# Fitting a nanobody to a cupin domain

How does a binder grip a surface where charged side chains, greasy patches and exposed backbone lie side by side? Burying a polar group strips it of water, and a well-placed partner must repay that cost. Our target, an (S)-ureidoglycine aminohydrolase cupin domain-containing protein, poses this problem across its strands and loops. All structures and binding effects here are computed, not measured.

Target: MPLERIRLDDDSSFTAPTPVGAPLGQPVAHACTAGHRNVPDGKGSTGVWECSPGQFRRQVMEAEYSYIVSGEGSFTPDDGETIEFRAGDALYFTANTQGTWTIRQAVRKTYLILG

Starting nanobody: QVQLQESGGGLVQAGGSLRLSCTTSGFTDGVYVMSWFRQAPGEEREFVGAISRASGRTDYADSVEGRFTISRDNAKNTFYLQMNSLKTEDTAVYYCARDGNQPYFTREAEFYDVWGQGTQVTVSS

A model of the two together, with the target as the first chain:
């Protein structure tokens, strides 16, 4: 049976937060995940991501569709305009998007990464 | 403390094979990406390949695709780089690295926060 439910509000299921790899200044954001699982046949993955406030560089190498469950911030592509987001927004990243996250209120999002 | 330890390097003839291991310690279970990088003398550090710990999906540099395979043994907290059909240009110090809080692949070294000490691979003609 392929149906699976992902609880977006289950705080107890998150991994321990770890610092982001390319932070810019203070505070240093920490991220964690919950409910990560493969889409069958290696075609992607899905789960829940949470990130504390901070600014950091990141590459989104695989395409991704995400929904922002809570929090707010922005993403500034290296060669584009800053995109503001908040709870209720969805984000669509094409493959190999690179830029800067600015998290102002801790963000929780659910994601589908496309293989 | 979070640590990575490479092993399995050595001297091998061109056309031969070698398997490197990367053992992790101090890591909790989680979603992260492990990568192999290499650095030849006088060169910049070069991406070799990556594996998602959770999904097992892999990504390889063009220069090694079809010759190198990355795998994992989650029960042993160990990641492997199987290197086949080795060429003299594969001679380098090989490093494993972790991006510890992200399910996302990246080929850029700046995004990896934990690095091993490296293991030397020398491919003789």
């Amino acid at each position: 049976m392929p149906l699976e439910r992902i609880r977006l509000d289950d705080d107890s299921s998150f991994t321990a937060p770890t610092p982001v790899g390319a932070p810019l200044g203070q505070p240093v954001a920490h991220a964690c995940t919950a409910g990560h699982r493969n889409v069958p046949d290696g075609k992607g993955s899905t789960g829940v991501w949470e990130c504390s406030p901070g600014q950091f560089r990141r590459q989104v190498m695989e395409a991704e569709y995400s929904y922002i469950v809570s929090g707010e911030g922005s993403f500034t592509p290296d060669d584009g305009e800053t995109i503001e987001f908040r709870a209720g927004d969805a984000l669509y990243f094409t493959a190999n998007t690179q830029g800067t996250w600015t998290i102002r209120q801790a963000v929780r999002k659910t994601y589908l990464i496309l293989g | 403390q979070v640590q990575l330890q490479e092993s399995g390097g050595g001297l091998v003839q061109a056309g031969g094979s070698l398997r490197l291991s990367c053992t992790t310690s101090g890591f909790t279970d989680g979603v992260y990406v492990m990568s192999w990088f290499r650095q030849a003398p006088g060169e910049e550090r070069e991406f070799v390949g990556a594996i998602s710990r959770a999904s097992g999906r892999t990504d390889y540099a063009d220069s090694v695709e079809g010759r190198f395979t990355i795998s994992r043994d989650n029960a042993k907290n160990t990641f492997y780089l199987q290197m086949n059909s080795l060429k003299t240009e594969d001679t380098a110090v090989y490093y494993c690295a972790r991006d510890g809080n992200q399910p996302y692949f990246t080929r850029e070294a700046e995004f990896y926060d934990v690095w091993g000490q490296g293991t030397q691979v020398t491919v003789s003609s």

Numbering is sequential along each chain and follows no antibody scheme. Each mutant is made from, and compared with, the working design, meaning the best so far. Mutations always refer to the binder, whose recognition loops are CDR1, CDR2 and CDR3.

## 1. Gln102Asp

Does the Gln102Asp mutant gain or lose affinity?

Result: It loses predicted affinity, and we keep the starting design. In CDR3, Gln102 rests against target Arg58. Aspartate could in principle pair with that positive charge, but the mutant cannot be placed reliably, so contacts offer no explanation.

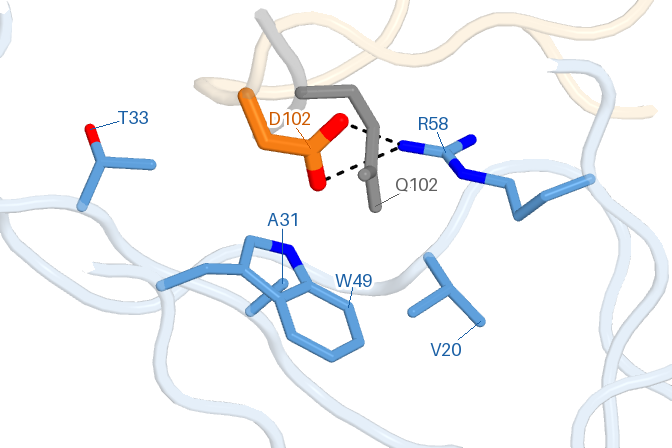
Gln102Asp is shown with the old side chain gray, the new one orange, and target residues, including Trp49 and Arg58, blue. Each close-up shows one of several predicted models, with close polar atoms joined by dashes; some don't hold up in repeat predictions, and the text doesn't count them.

## 2. Ala54Ser/Thr106Gln

After Ala54Ser/Thr106Gln, does the nanobody bind more or less avidly?

Result: More avidly, by prediction, and this becomes the working design. In CDR2, Ala54 only grazes target His36 and Asn38, whereas serine hydrogen-bonds to His36 and, through its backbone, to Asn38. In CDR3, the longer Gln106 trades threonine's hydrogen bond to target Gln59 for one to Arg58 and lies against both. Either mutation could supply the gain.

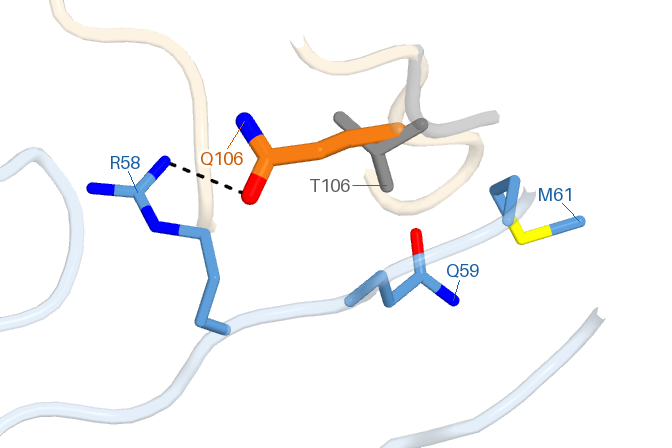
Thr106Gln is shown beside target Arg58, Gln59 and Met61.

## 3. Phe105Thr

Would you say Phe105Thr makes a better or a worse binder?

Result: A far worse predicted binder, so phenylalanine stays. Its ring, in CDR3, lies against target Met61 and Glu62. The mutant has no dependable binding geometry; plausibly, small, polar threonine cannot replace that broad nonpolar surface.

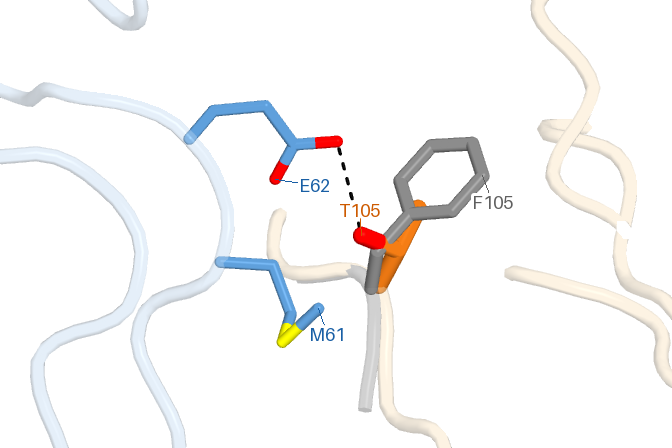
Phe105Thr appears with target Met61 and Glu62.

## 4. Tyr104Asn

Does Tyr104Asn improve complementarity at the interface?

Result: Yes, modelled binding improves, and we carry it forward. In CDR3, Tyr104 hydrogen-bonds to target Glu64 and Lys109. Asparagine gives up Lys109, keeps the Glu64 bond and contact with target Ile113, and bonds to the backbone of target Met61 and Glu62. Its compact amide seems to suit these polar groups. Nearby, binder Asn101 gains hydrogen bonds to target Thr15, Thr18 and the Ala31 backbone.

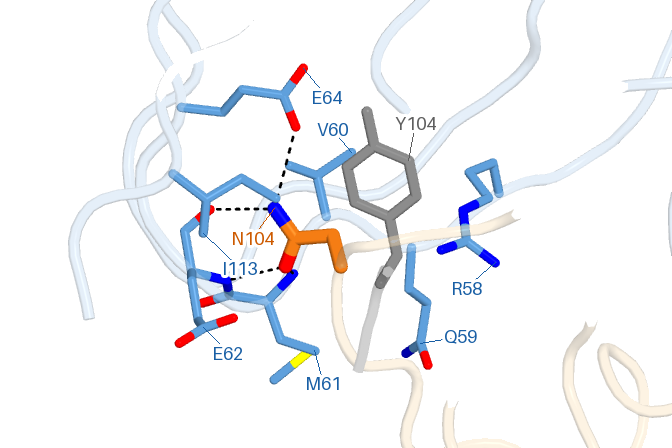
Tyr104Asn is drawn among target Val60, Met61, Glu62, Glu64 and Ile113.

## 5. Tyr112Leu/Asp113Leu

Any binding penalty from Tyr112Leu/Asp113Leu?

Result: Yes, a large predicted penalty, and the working design stands. At the end of CDR3, Tyr112 has no consistent target contact and Asp113 touches target Gly21. The mutant cannot be positioned with confidence, and these sparse contacts do not tell us why.

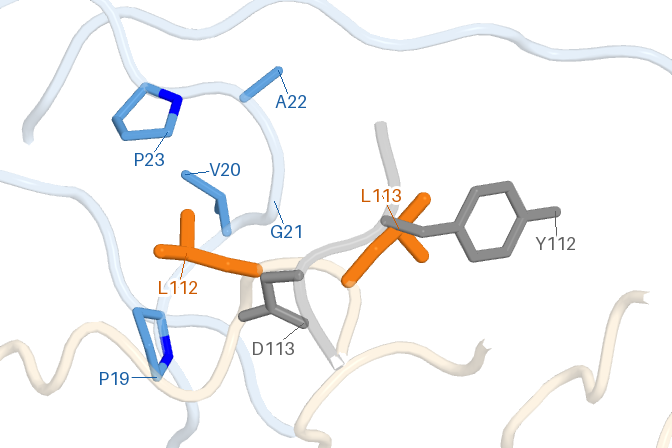
Tyr112Leu/Asp113Leu is laid onto the earlier design's pose, beside target Pro19 through Pro23.

## 6. Gln106Thr

Which direction does binding move with Gln106Thr?

Result: Sharply downward in the prediction, so glutamine stays. Gln106 hydrogen-bonds to target Arg58 and the Gln59 backbone, while the mutant has no reliable placement. Threonine is probably too short to do the same job. This isolated reversal shows that glutamine matters here, although the starting design accommodates threonine.

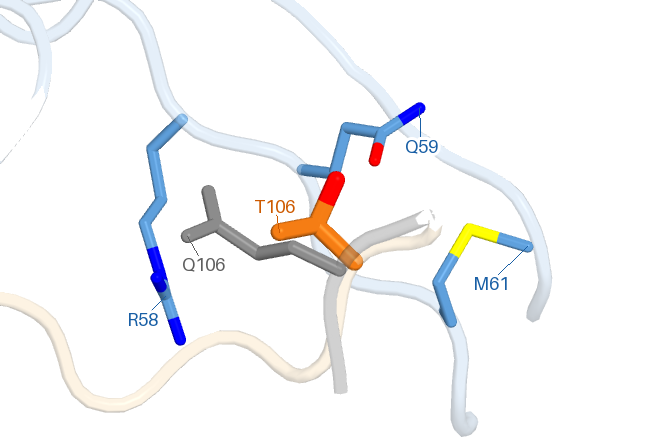
Gln106Thr is overlaid on the earlier design's pose near target Arg58, Gln59 and Met61.

## 7. Ser55Tyr/Gln102Met

Does the Ser55Tyr/Gln102Met mutant gain or lose affinity?

Result: It loses a great deal of predicted affinity and is dropped. In CDR2, Tyr55 keeps serine's contact with target Asn38 and adds His36 and Ser45. Met102 touches target Trp49 and Arg58 but lacks glutamine's hydrogen bond to Arg58, and binder Asn101 loses its bond to target Thr33. Added packing may not repay the lost polar pairing, though neither mutation can be singled out.

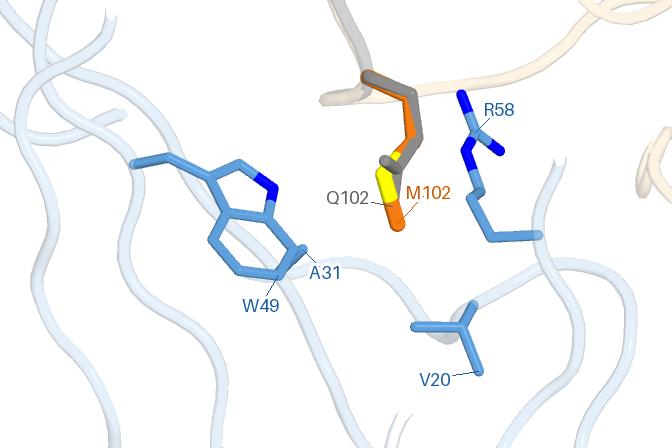
Gln102Met appears with target Val20, Ala31, Trp49 and Arg58.

## 8. Pro103Ile/Phe105Leu

After Pro103Ile/Phe105Leu, is binding more or less avid?

Result: Less avid, as computed, so we keep neither. In CDR3, Ile103 meets target Tyr111 and Ile113, just as proline does. Leu105 still touches target Met61 and Glu62, but hydrogen bonds from binder Gln106 to target Arg58 and binder Glu108 to target Gln59 disappear. Perhaps these substitutions shift the neighboring stretch of loop.

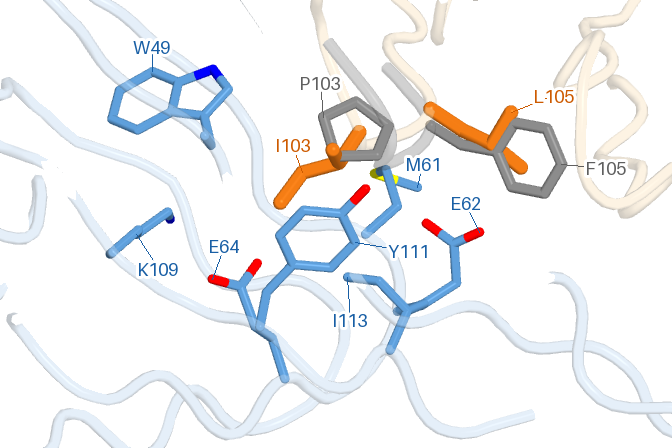
Pro103Ile/Phe105Leu is shown with target Met61, Glu62, Tyr111 and Ile113.

## 9. Ser54Tyr/Pro103Ile

Would you judge Ser54Tyr/Pro103Ile a better or a worse binder?

Result: Neither; predicted binding stays comparable, and the working design is unchanged. Tyr54 merely brushes target His36 and Asn38, forfeiting serine's hydrogen bonds, and binder Asn101 and Gln102 also lose bonds. Ile103 adds target Trp49 to proline's contacts, so extra nonpolar packing may offset those losses.

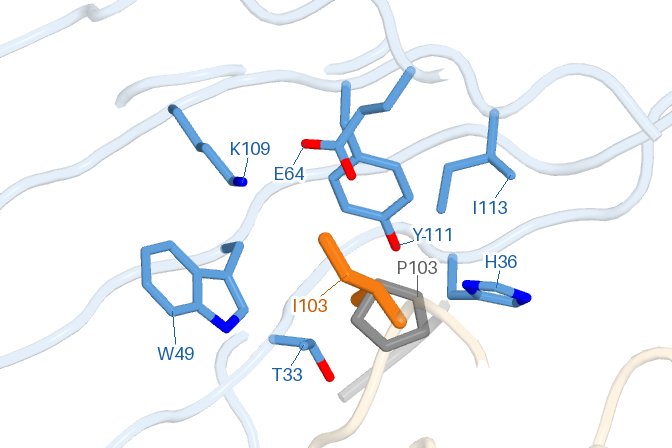
Pro103Ile is drawn near target Trp49, Tyr111 and Ile113.

## 10. Pro103Trp/Phe105Arg

Does Pro103Trp/Phe105Arg improve the fit to the target?

Result: No, predicted binding worsens greatly, and we discard the pair. No trustworthy arrangement emerges. Tryptophan may crowd proline's place against target Tyr111 and Ile113, or arginine may be a poor substitute for the ring against target Met61, despite the negative Glu62 nearby.

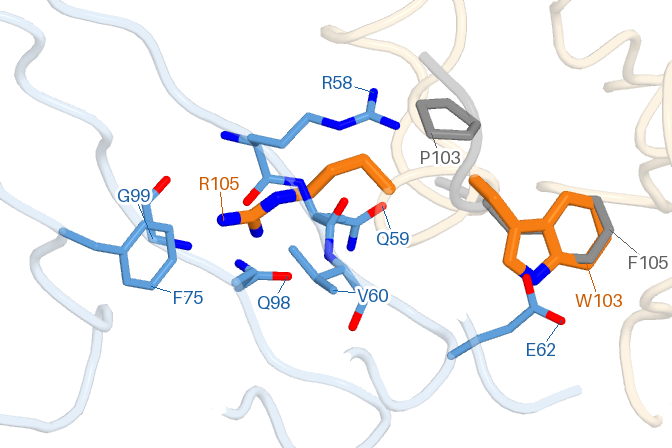
Pro103Trp/Phe105Arg is laid onto the earlier design's pose, with target Arg58, Gln59, Val60 and Glu62.

## 11. Gln106Thr/Phe111Met

Any binding penalty from Gln106Thr/Phe111Met?

Result: Yes, a heavy computed penalty, so neither is kept. Binder Phe111, in CDR3, lies against target Ala22, Arg57, Arg58 and Gln59, and the mutant cannot be placed reliably. Flexible methionine may cover that surface poorly, but Gln106Thr is very costly alone, leaving methionine's share unknown.

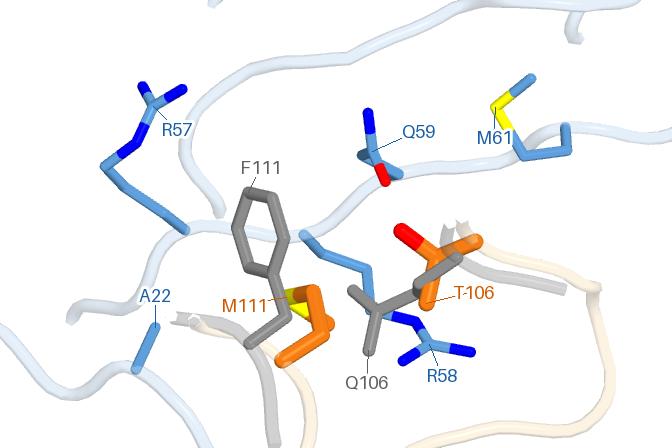
Gln106Thr/Phe111Met is superimposed on the earlier design's pose beside target Ala22, Arg57, Arg58 and Gln59.

## 12. Arg57Val/Phe105Thr

Which direction does binding move with Arg57Val/Phe105Thr?

Result: Steeply downward, by prediction, and the working design stands. Binder Arg57, in CDR2, forms a salt bridge with target Glu62, which uncharged valine scarcely reaches. Thr105 hydrogen-bonds to Glu62 but abandons target Met61. The new bonding apparently cannot replace the charge pair and aromatic packing together.

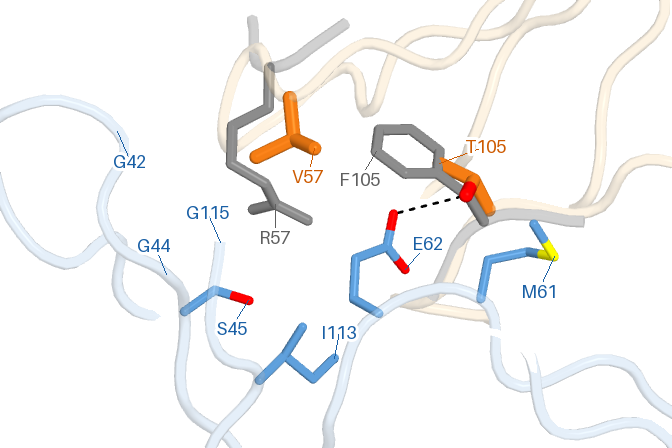
Arg57Val/Phe105Thr appears with target Gly42, Met61, Glu62 and Gly115.

## 13. Ser54Val/Gln106Thr

Does the Ser54Val/Gln106Thr mutant gain or lose affinity?

Result: It loses much predicted affinity and is set aside. Valine lacks the hydroxyl that Ser54 offers target His36, but with no credible placement we cannot inspect the new contacts. Removing Gln106 from target Arg58 and Gln59 could account for the loss by itself.

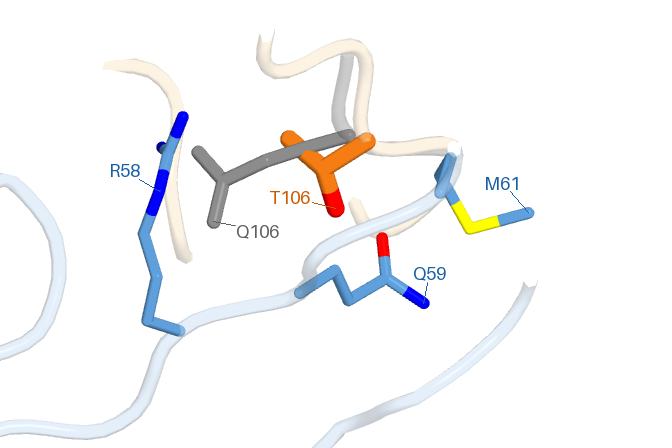
Gln106Thr is shown on the earlier design's pose with target Arg58, Gln59 and Met61.

## 14. Gln102Asp/Tyr112Leu

After Gln102Asp/Tyr112Leu, does the nanobody bind more or less avidly?

Result: More avidly, the prediction says, giving a new working design. Asp102 replaces glutamine's hydrogen bond to target Arg58 with a salt bridge. That arginine gains a bond to the backbone of binder Phe111 and loses its bond to Gln106. Leu112 only skims target Gly21. Charge pairing is a tempting explanation, yet Gln102Asp alone hurts the starting design, so Leu112 or the intervening mutations probably matter.

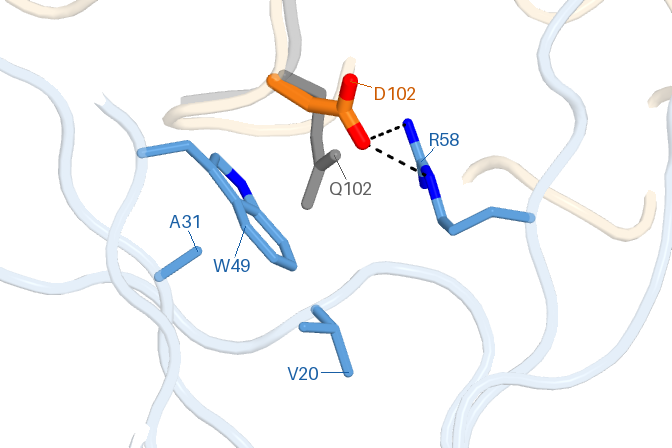
Gln102Asp is drawn with target Val20, Ala31, Trp49 and Arg58.

## 15. Asp102Tyr/Gln106Thr

Would you expect Asp102Tyr/Gln106Thr to make a better or a worse binder?

Result: A far worse one, as modelled, and we keep neither. Tyrosine removes the charge that pairs with target Arg58, while threonine shortens the side chain reaching the target's Gln59 backbone. The mutant's geometry is uncertain, and Gln106Thr again prevents us from apportioning blame.

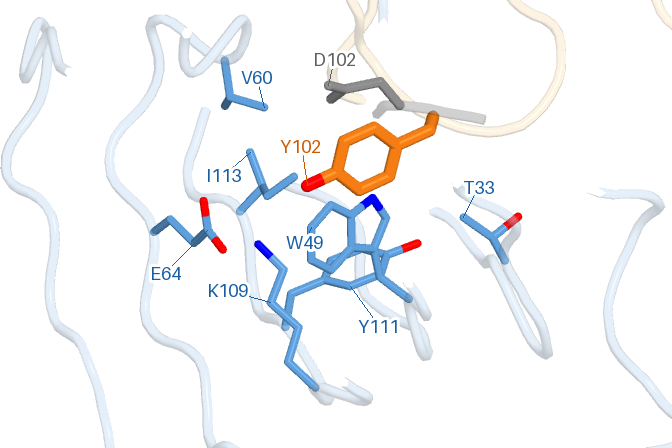
Asp102Tyr appears with target Trp49, Val60, Glu64 and Tyr111.

## 16. Glu108Asp/Asp113Leu

Does Glu108Asp/Asp113Leu improve complementarity?

Result: Yes, predicted binding improves, and both join the working design. In CDR3, Asp108 preserves glutamate's backbone hydrogen bond to target Gln59. Leu113 keeps contact with target Gly21 and adds Pro19, a nonpolar patch that plausibly suits leucine. Notice that Leu112 and Leu113 are the very pair that fares badly in mutant 5; the difference presumably involves Asp102, Asp108 or both.

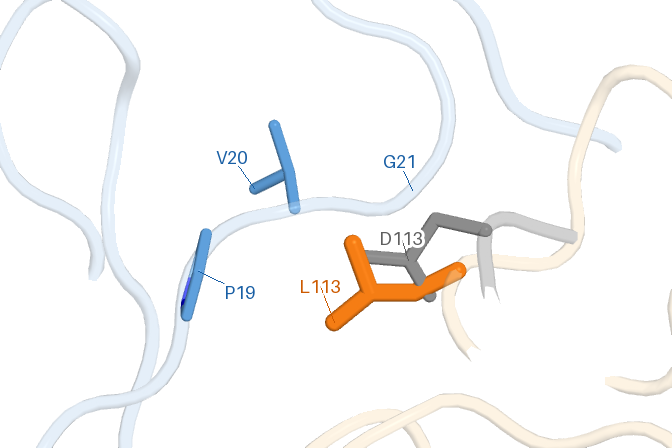
Asp113Leu is shown beside target Pro19, Val20 and Gly21.

## 17. Leu112Thr/Leu113Ile

Any binding penalty from Leu112Thr/Leu113Ile?

Result: Yes, a large predicted one, so the leucines stay. Thr112, like leucine, hardly meets target Gly21. Binder Ile113 only grazes the loop where leucine sits against target Pro19 and Gly21, and Phe27, in CDR1, loses contact with target Thr15 and Thr18. Both new side chains branch close to the backbone, which may alter how the binder meets this loop.

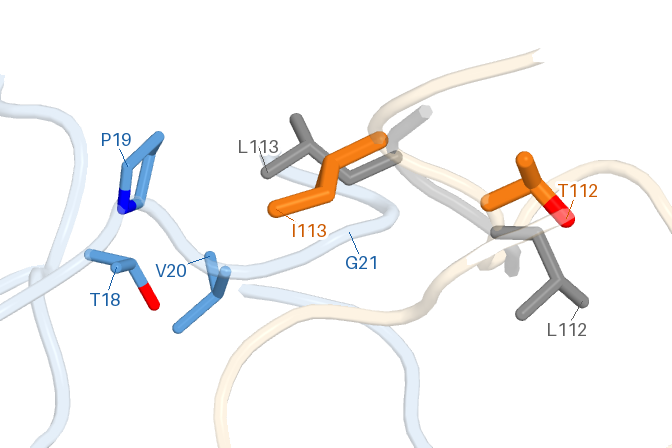
Leu112Thr/Leu113Ile is drawn beside target Thr18 through Gly21.

## What does this target want?

The best design is mutant 16, predicted to bind far better than the start, with a confidently modelled interface. It carries Ala54Ser/Gln102Asp/Tyr104Asn/Thr106Gln/Glu108Asp/Tyr112Leu/Asp113Leu.

Final nanobody: QVQLQESGGGLVQAGGSLRLSCTTSGFTDGVYVMSWFRQAPGEEREFVGAISRSSGRTDYADSVEGRFTISRDNAKNTFYLQMNSLKTEDTAVYYCARDGNDPNFQRDAEFLLVWGQGTQVTVSS

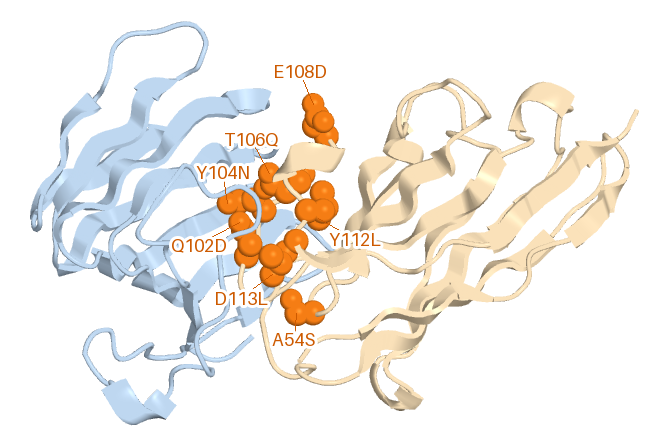
The whole final complex shows the target in pale blue, the binder in pale orange, and side chains that differ from the start as orange spheres.

The predictions favor an interface carried mainly by CDR3, with matched charges: binder Asp99 and Asp102 against target Arg58, binder Glu110 against target Arg57, and the binder's own Arg57 against target Glu62. They also favor polar side chains of suitable reach. Binder Asn101 bonds to target Thr15, Thr18 and Thr33, Asn104 to target Glu64, and Gln106 to the target's Gln59 backbone, while small Ser54 fits beside target His36.

For packing, they favor binder Phe105 on target Met61, Phe111 along target Arg57 to Gln59, and Leu113 on target Pro19 and Gly21. Binder Pro103 rests on target Tyr111 and Ile113, where isoleucine may be tolerated.

They most clearly disfavor threonine at binder positions 105 and 106. Paired mutations also caution against large uncharged residues at 102, tryptophan at 103, removing the charge at 57, and branching near the backbone at 112 and 113. Avoid judging any mutation apart from its neighbors, since the same change can appear in a predicted loss in one design and a predicted gain in another.